Scientist: This site on a cysteine ABC transporter ATP-binding protein mixes greasy side chains with charges and exposed loop backbone. How does a helical minibinder cover the greasy parts without stranding polar groups?

The target sequence is: MKFLKFLSLSLFLFLAACGGYPIETNMSQEVANFNFTTQDNESLSLKDLEGEWWIADFIFTNCTTVCLPMTHNMSQLQSKLKEENLDVKLVSFSVDPEFDSPEVLKQYGESYEADFTNWSFLTGYDFDTIKELSIKSFKNLVVEPKEDDQVMHGTSFFLVSPEGEVIKNYSGVDATEIDSIVADLKELN

The starting binder is: DEEEDEEDEEFYEEFMQDLDEFYKEMYKLAEELKNGDPEAFNDEPIIKLYQGFDQIAQKYVDEDDDEVYEALEEAYLEFRKFMRFMRRVMRR

Structure prediction before any mutation:
């Protein structure tokens, strides 16, 4: 009986380490704790997202580079999630928090017709905080600008499990990926 | 120990090889624009360069590896110089 319980515990640890999801995955990163400020000056933490599937991206409102389509594509994703009755949260982290105040992010989201009931834009931290979170939890490079105002950041969307594990990324600048995201979320429900 | 040291050496060799390829592609494109018709170029090659850089960064970046981060930062700064060169060449 003790040997069998020991064997069960070992098997459970192996399964947890392997991350057995019914979709293809390409990441296995734990999201570090956070407690940040939304576009409505409200708190949103990792704990608030527990039990939810969510999609993360990294943006800033002054982007003039290749990242421009990201928030449009996230808006299209939100519309598809609503059409499919999929209960998924969307979280956009600002990588330029000094400029991107809650009010700036609210106006930015409104310009893309964001529905803030399930899409939050986050600020209320400094650059080093988001750089550390982005790299540690998402394998997403963020580089502070030296000669201009353009922050380097990755352009992926990241799928996060209810347990706070990043399990897959998708191109955030390729609108054809939206159908792949929706298909995966249907398999996970 | 020795297996971990060999894996670290392979990791950095792969990283430097991937990053070298990014630099080669960037400089090749710069030469093509310098010697070609500026009106024949669009943003697609620049977007692909950025996406290739992003894939390299995502594969190798680690919060505890300052060497990789500093190399990626340096490569990004060079890419920004390249983008400024592109804007000057493509201006009418």

Colleague: Initially, the binder's second helix lies against the target's M152 to T155, a connecting loop meets I135 and K139, and the third helix follows L141 to Q150. All structures and outcomes here are computed, not measured.

Scientist: If the starting binder acquires L29V+F53L+Y76M, which way does binding move?

Colleague: Downward, the prediction says. The smaller L53 loses phenylalanine's contacts with target L141 and M152. M76 keeps hydrophobic contact but cannot make tyrosine's hydrogen bond to the target's Q150 backbone. Position 29 is off the interface, and the blame can't be apportioned.

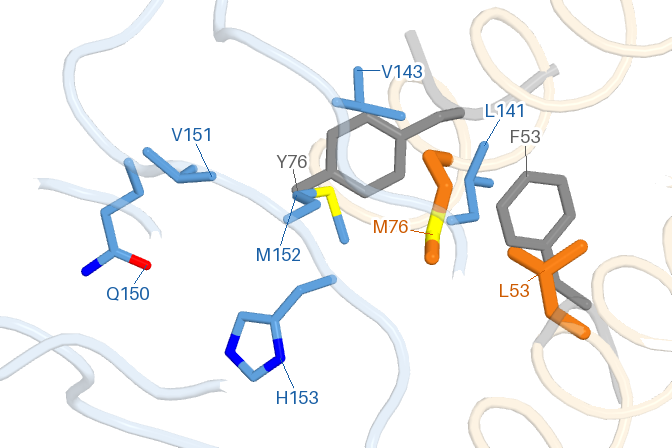
Y76M and F53L near target L141, V143 and M152, with old side chains gray, new ones orange and target residues blue. Only one of the repeated predictions is pictured each time, with dashes for its possible hydrogen bonds; some don't hold up in repeat predictions, and the text doesn't count them.

Scientist: Is binding impaired by N35K+Q58P+V61I?

Colleague: Yes, it's predicted to suffer. P58 gives up the hydrogen bond to target N169, and proline may strain the second helix. I61 keeps valine's contacts and adds target L141, while position 35 stays clear of the target.

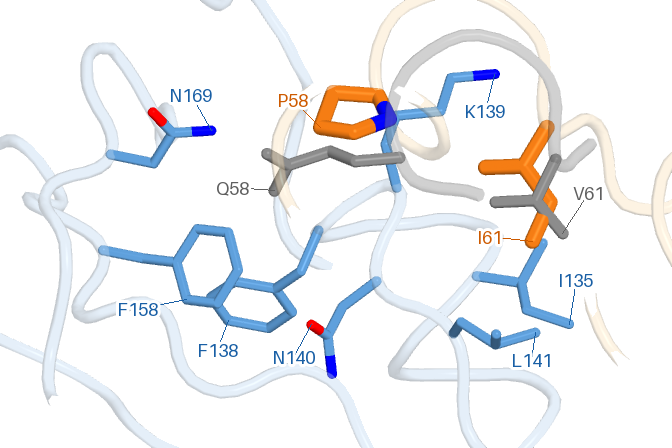
V61I and Q58P near target I135, K139, L141 and N169.

Scientist: Is the D54T+E73Q+R80E variant a weaker or stronger partner?

Colleague: Weaker, as modelled. T54 loses aspartate's hydrogen bonds to target T155, and Q73 loses the salt bridge to target K146. Reversing the charge at 80 trades a salt bridge with target D148 for likely repulsion from D149. Any of these could contribute.

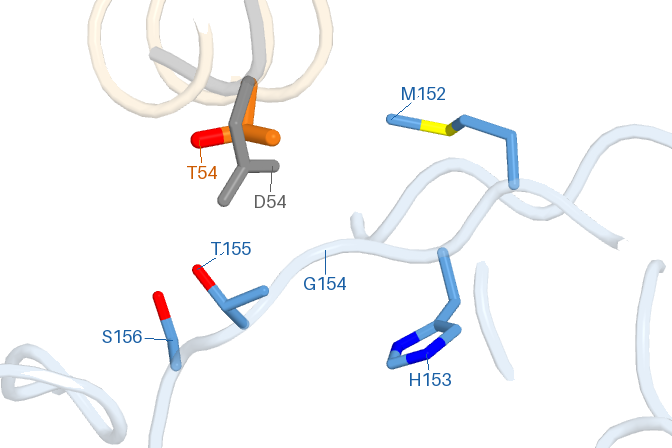
D54T beside target G154, T155 and S156.

Scientist: Where does E63R+Y69R+Y76I take binding?

Colleague: Sharply downward, by prediction. Y69 lies against target K131, I135 and L141 and hydrogen-bonds to the V142 backbone; arginine retains only I135. I76 loses target M152 and the Q150 backbone bond. R63 removes a like-charge pairing with target E132 but finds no steady partner. The lost ring at 69 is a plausible culprit.

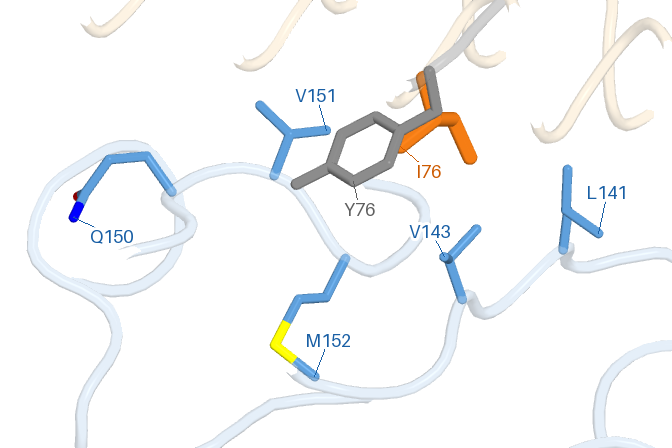
Y76I near target L141, V143, Q150 and M152.

Scientist: Does L77A impair binding?

Colleague: No, it's predicted to hold. Neither leucine nor alanine at this third-helix position touches the target steadily, so there is presumably little to lose.

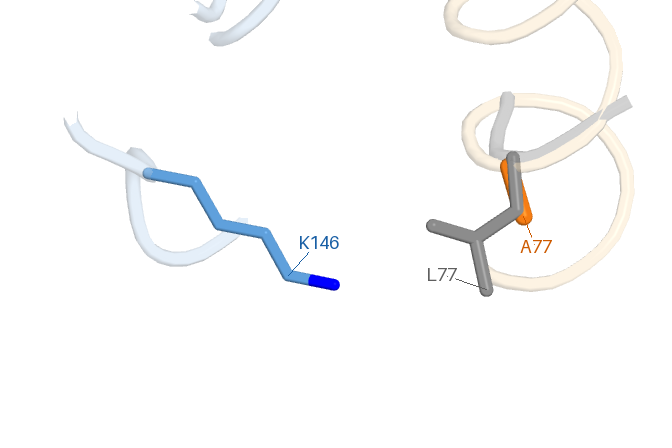
L77A near target K146.

Scientist: Does Q58Y make a weaker or stronger partner?

Colleague: Neither, in the prediction. Tyrosine gives up the hydrogen bond to target N169, instead bonding to the N26 backbone and resting against M27 and K139. The exchange seems even.

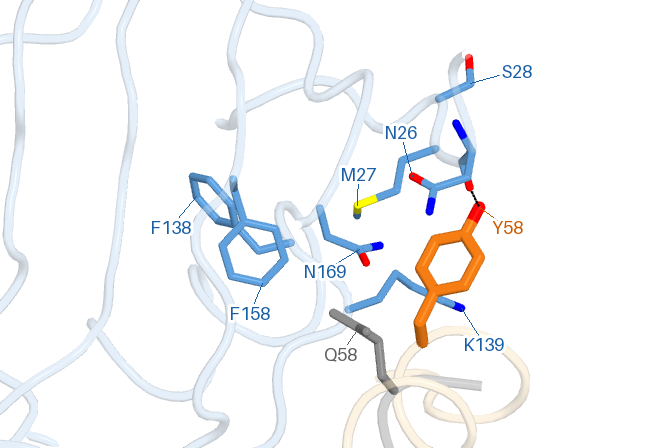
Q58Y among target N26, M27, K139 and N169.

Scientist: Suppose the current lead takes Y69W+E73Q+L77D. Which way does binding go?

Colleague: It's expected to fall. W69 keeps only target K131, losing I135, L141 and the V142 backbone bond, which suggests that an aromatic ring alone is insufficient there. Q73 drops the salt bridge to target K146, although D77 picks it up.

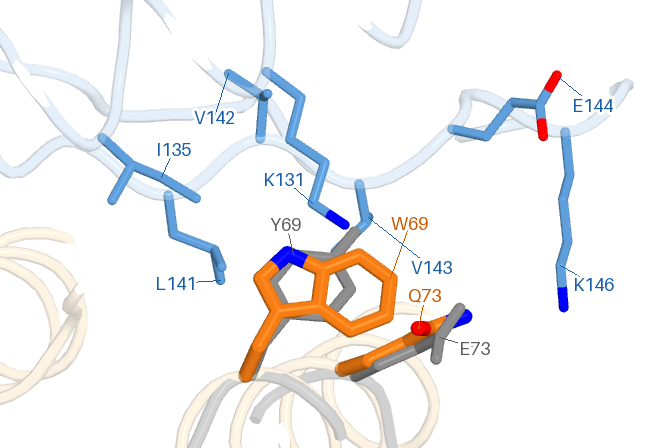
Y69W and E73Q near target K131, I135, V142 and K146.

Scientist: Is binding harmed by Q58Y+L72A+R84K?

Colleague: Yes, severely, as modelled. A72 only grazes target L141, which leucine covers. K84 keeps the salt bridge to target E147 and adds D148, while Y58 now reaches target S156 and F158. Since Q58Y alone is neutral, I suspect the lost hydrophobic bulk at 72, though it isn't isolated.

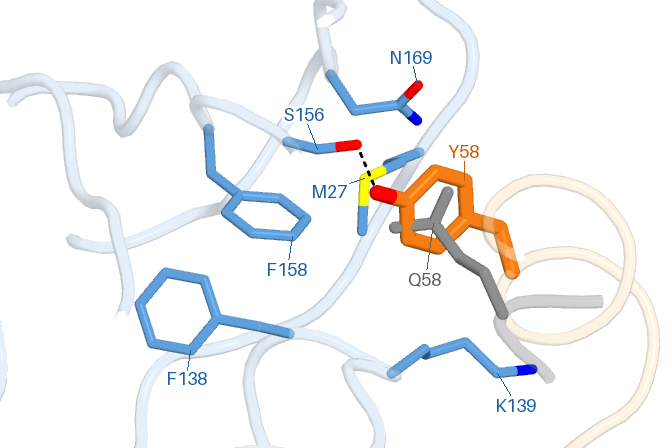
Q58Y among target M27, K139, S156, F158 and N169.

Scientist: Is A30R+Y50Q+R80N weaker or stronger?

Colleague: Neither, it's predicted. Q50 keeps target V66 and gains T155, but loses M152 and the H153 backbone bond. N80 exchanges the salt bridge to target D148 for contact with M152, and position 30 stays off the interface. Those lost interactions appear replaceable.

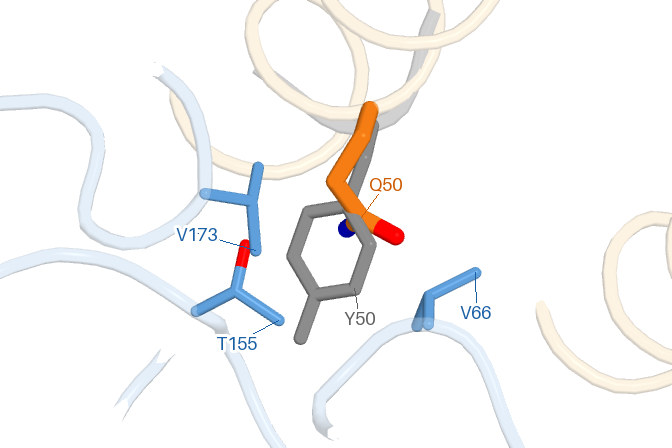
Y50Q near target V66, T155 and V173, with the old binder superimposed on the new pose.

Scientist: Which way would I47L move binding?

Colleague: Probably nowhere; the prediction stays flat. In the second helix, leucine settles against target V66, which isoleucine only brushes. That extra hydrophobic contact apparently counts for little.

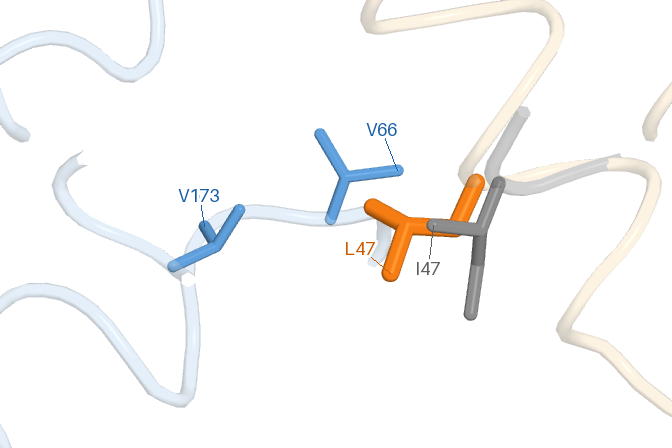
I47L near target V66 and V173.

Scientist: Does Y50Q alone impair binding?

Colleague: No, predicted binding is preserved. Glutamine again trades target M152 and the H153 backbone bond for T155, while binder Q51 gains a hydrogen bond to target D174. Position 50 seems not to need a ring.

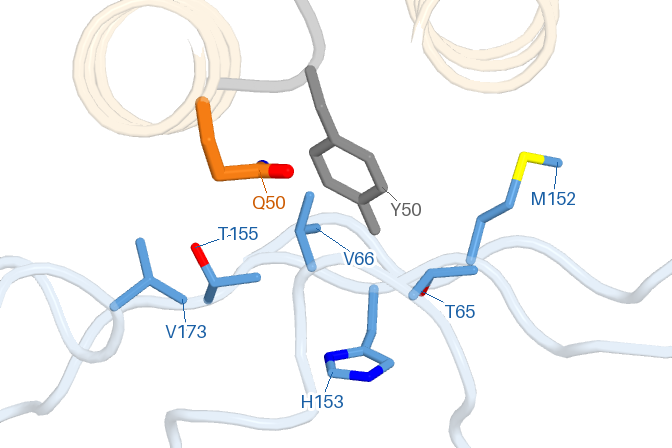
Y50Q near target V66, M152, H153 and T155.

Scientist: Is the Q58H variant a weaker or stronger partner?

Colleague: Stronger, as modelled, and it becomes the current lead. Where glutamine bonds to target N169, histidine hydrogen-bonds to S156 and the K139 backbone while lying against F158 and N169. Its compact ring, with two nitrogens, plausibly suits this partly polar, partly aromatic niche. Tyrosine can reach the same residues, so the advantage may lie in the fit.

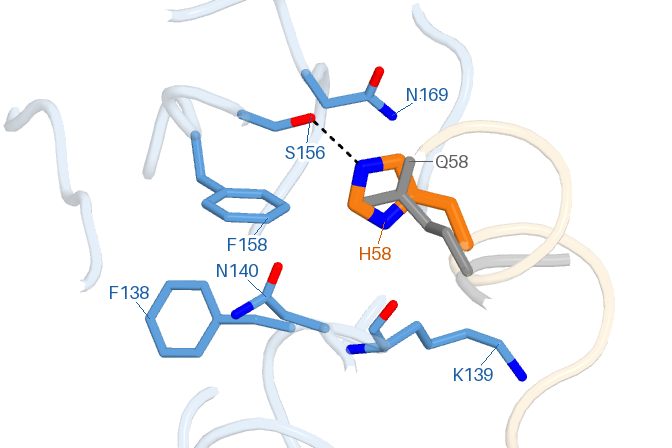
Q58H among target K139, S156, F158 and N169.

Scientist: If that lead acquires L77Y, where does binding go?

Colleague: It's predicted to stay level. Unlike leucine, tyrosine reaches the target, lying along K146 and hydrogen-bonding to the E144 backbone. The contacts don't explain why this brings no gain.

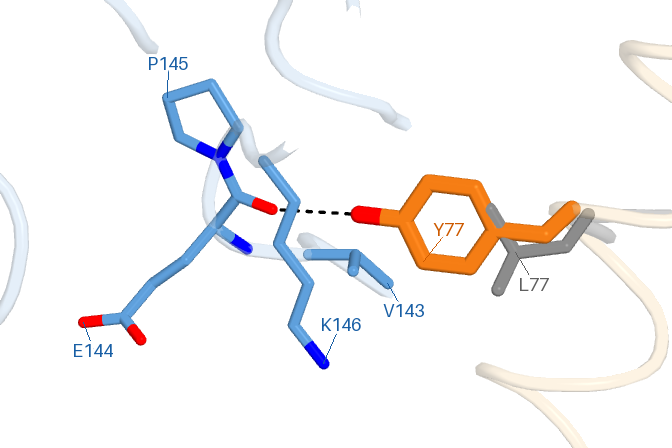
L77Y beside the target loop from V143 to K146.

Scientist: Does D54L+V61I+R87K impair binding?

Colleague: Yes, the predicted loss is large. L54 still touches target G154 and T155, but its side chain cannot hydrogen-bond to T155 or S156, probably leaving polar groups unsatisfied. I61 gains target L141 but loses the backbone bond to K139. K87 gives up only a faint touch on target T65.

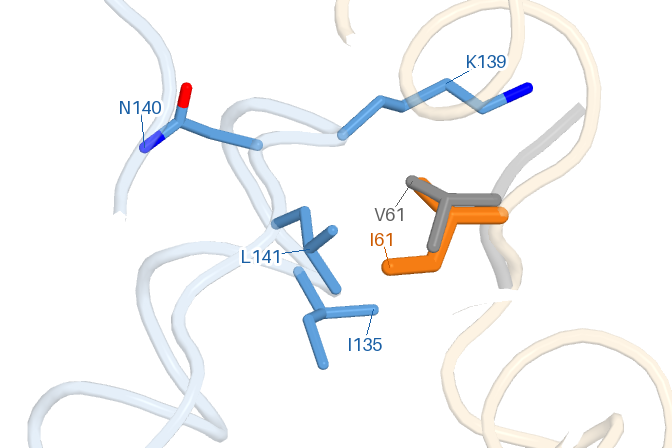
V61I near target I135, K139 and L141.

Scientist: Is Y76A+L77Y+R80H weaker or stronger?

Colleague: Stronger, the prediction says, so all three mutations join H58 in the current lead. A76 keeps contact with target M152. Y77 meets target V143 and K146 and bonds to the E144 backbone. H80 replaces the salt bridge to target D148 with a hydrogen bond and also touches Q150 and M152. Shrinking 76 may let its neighbours settle against the loop. L77Y alone is neutral, so the gain seems to need at least one of the other mutations.

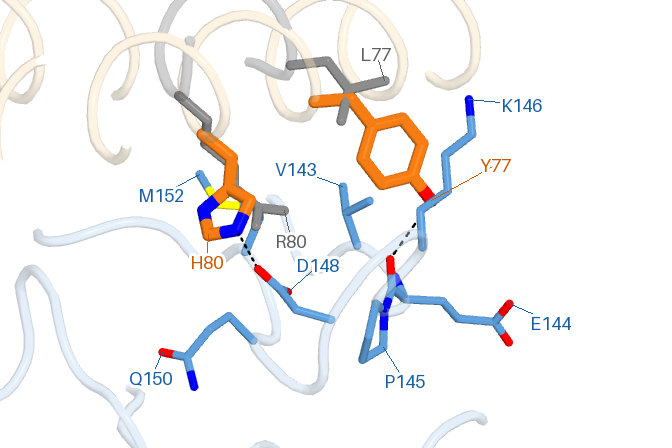
R80H and L77Y along target V143, E144, K146, D148, Q150 and M152.

Scientist: Which direction does binding take with H58Y+V61I+A76P?

Colleague: Steeply downward, as computed, and the pose shifts. Y58 turns toward target N26 and M27, abandoning histidine's hydrogen bonds. P76 loses target M152 and may kink the third helix. I61 keeps its contacts and again adds target L141.

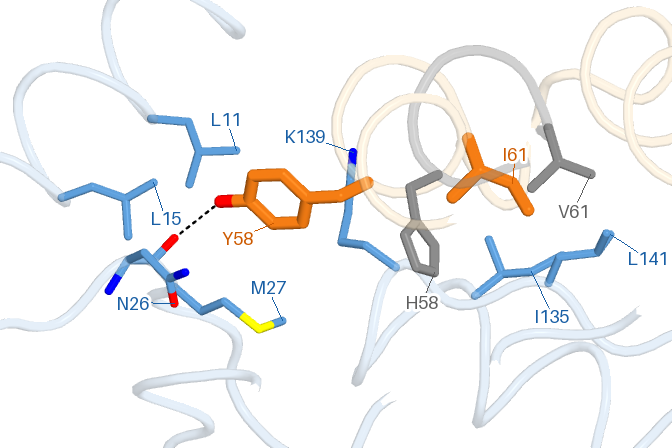
H58Y and V61I near target N26, M27, I135, K139 and L141.

Scientist: Is binding impaired by I47P+A57L+H58L?

Colleague: Yes, it's expected to weaken. P47 keeps target V173 and D174, and L57 makes firmer contact with target L141 than alanine does. But L58 moves toward target N26 and M27 and cannot make histidine's hydrogen bonds, a likely cost, though proline could also disturb the second helix.

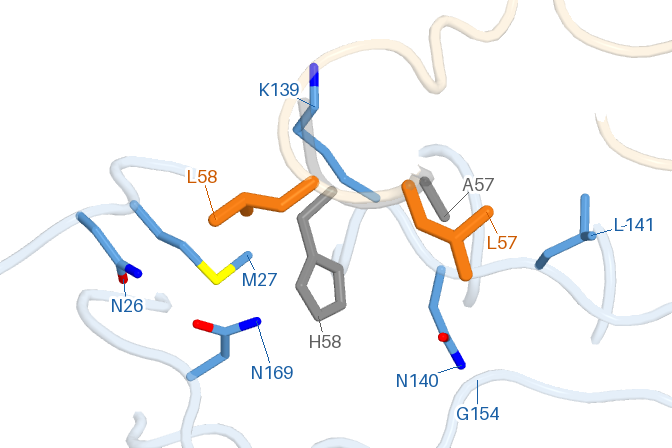
H58L and A57L near target N26, M27, K139, L141 and N169.

Scientist: Which candidate comes out best overall?

Colleague: The one carrying Q58H+Y76A+L77Y+R80H. It is predicted to bind better than the starting design, with a confidently modelled interface, though real binding is unknown.

Its sequence is: DEEEDEEDEEFYEEFMQDLDEFYKEMYKLAEELKNGDPEAFNDEPIIKLYQGFDQIAHKYVDEDDDEVYEALEEAAYEFHKFMRFMRRVMRR

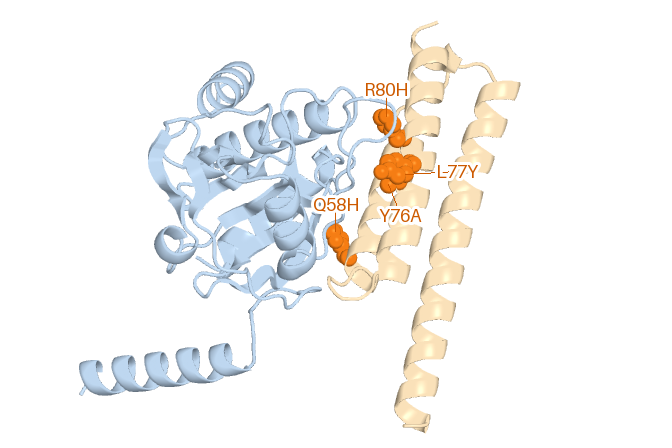
The final complex, with the target pale blue, the binder pale orange and side chains that differ from the start as orange spheres.

Scientist: So what does this target want from a binder?

Colleague: The predictions favor hydrophobic cover for target I135 and L141, supplied by binder F53, V61, Y69 and L72, with Y69 also bonding to the target's backbone. Beside that, they favor precise hydrogen bonding: aspartate at 54 for target T155 and S156, and histidine at 58 for S156 and the K139 backbone. Along the target's V143 to M152 loop, they favor a small residue at 76, tyrosine at 77 and histidine at 80 as a set. Binder positions 47 and 50 tolerate some change.

They argue against proline in the contacting helices, shrinking 53 or 72, replacing D54 or Y69, and putting a negative charge at 80 near the target's aspartates. V61I also appears only in candidates that fare worse. These warnings come from combined mutations, so each is an inference. Of the mutations made alone, only Q58H is predicted to improve binding.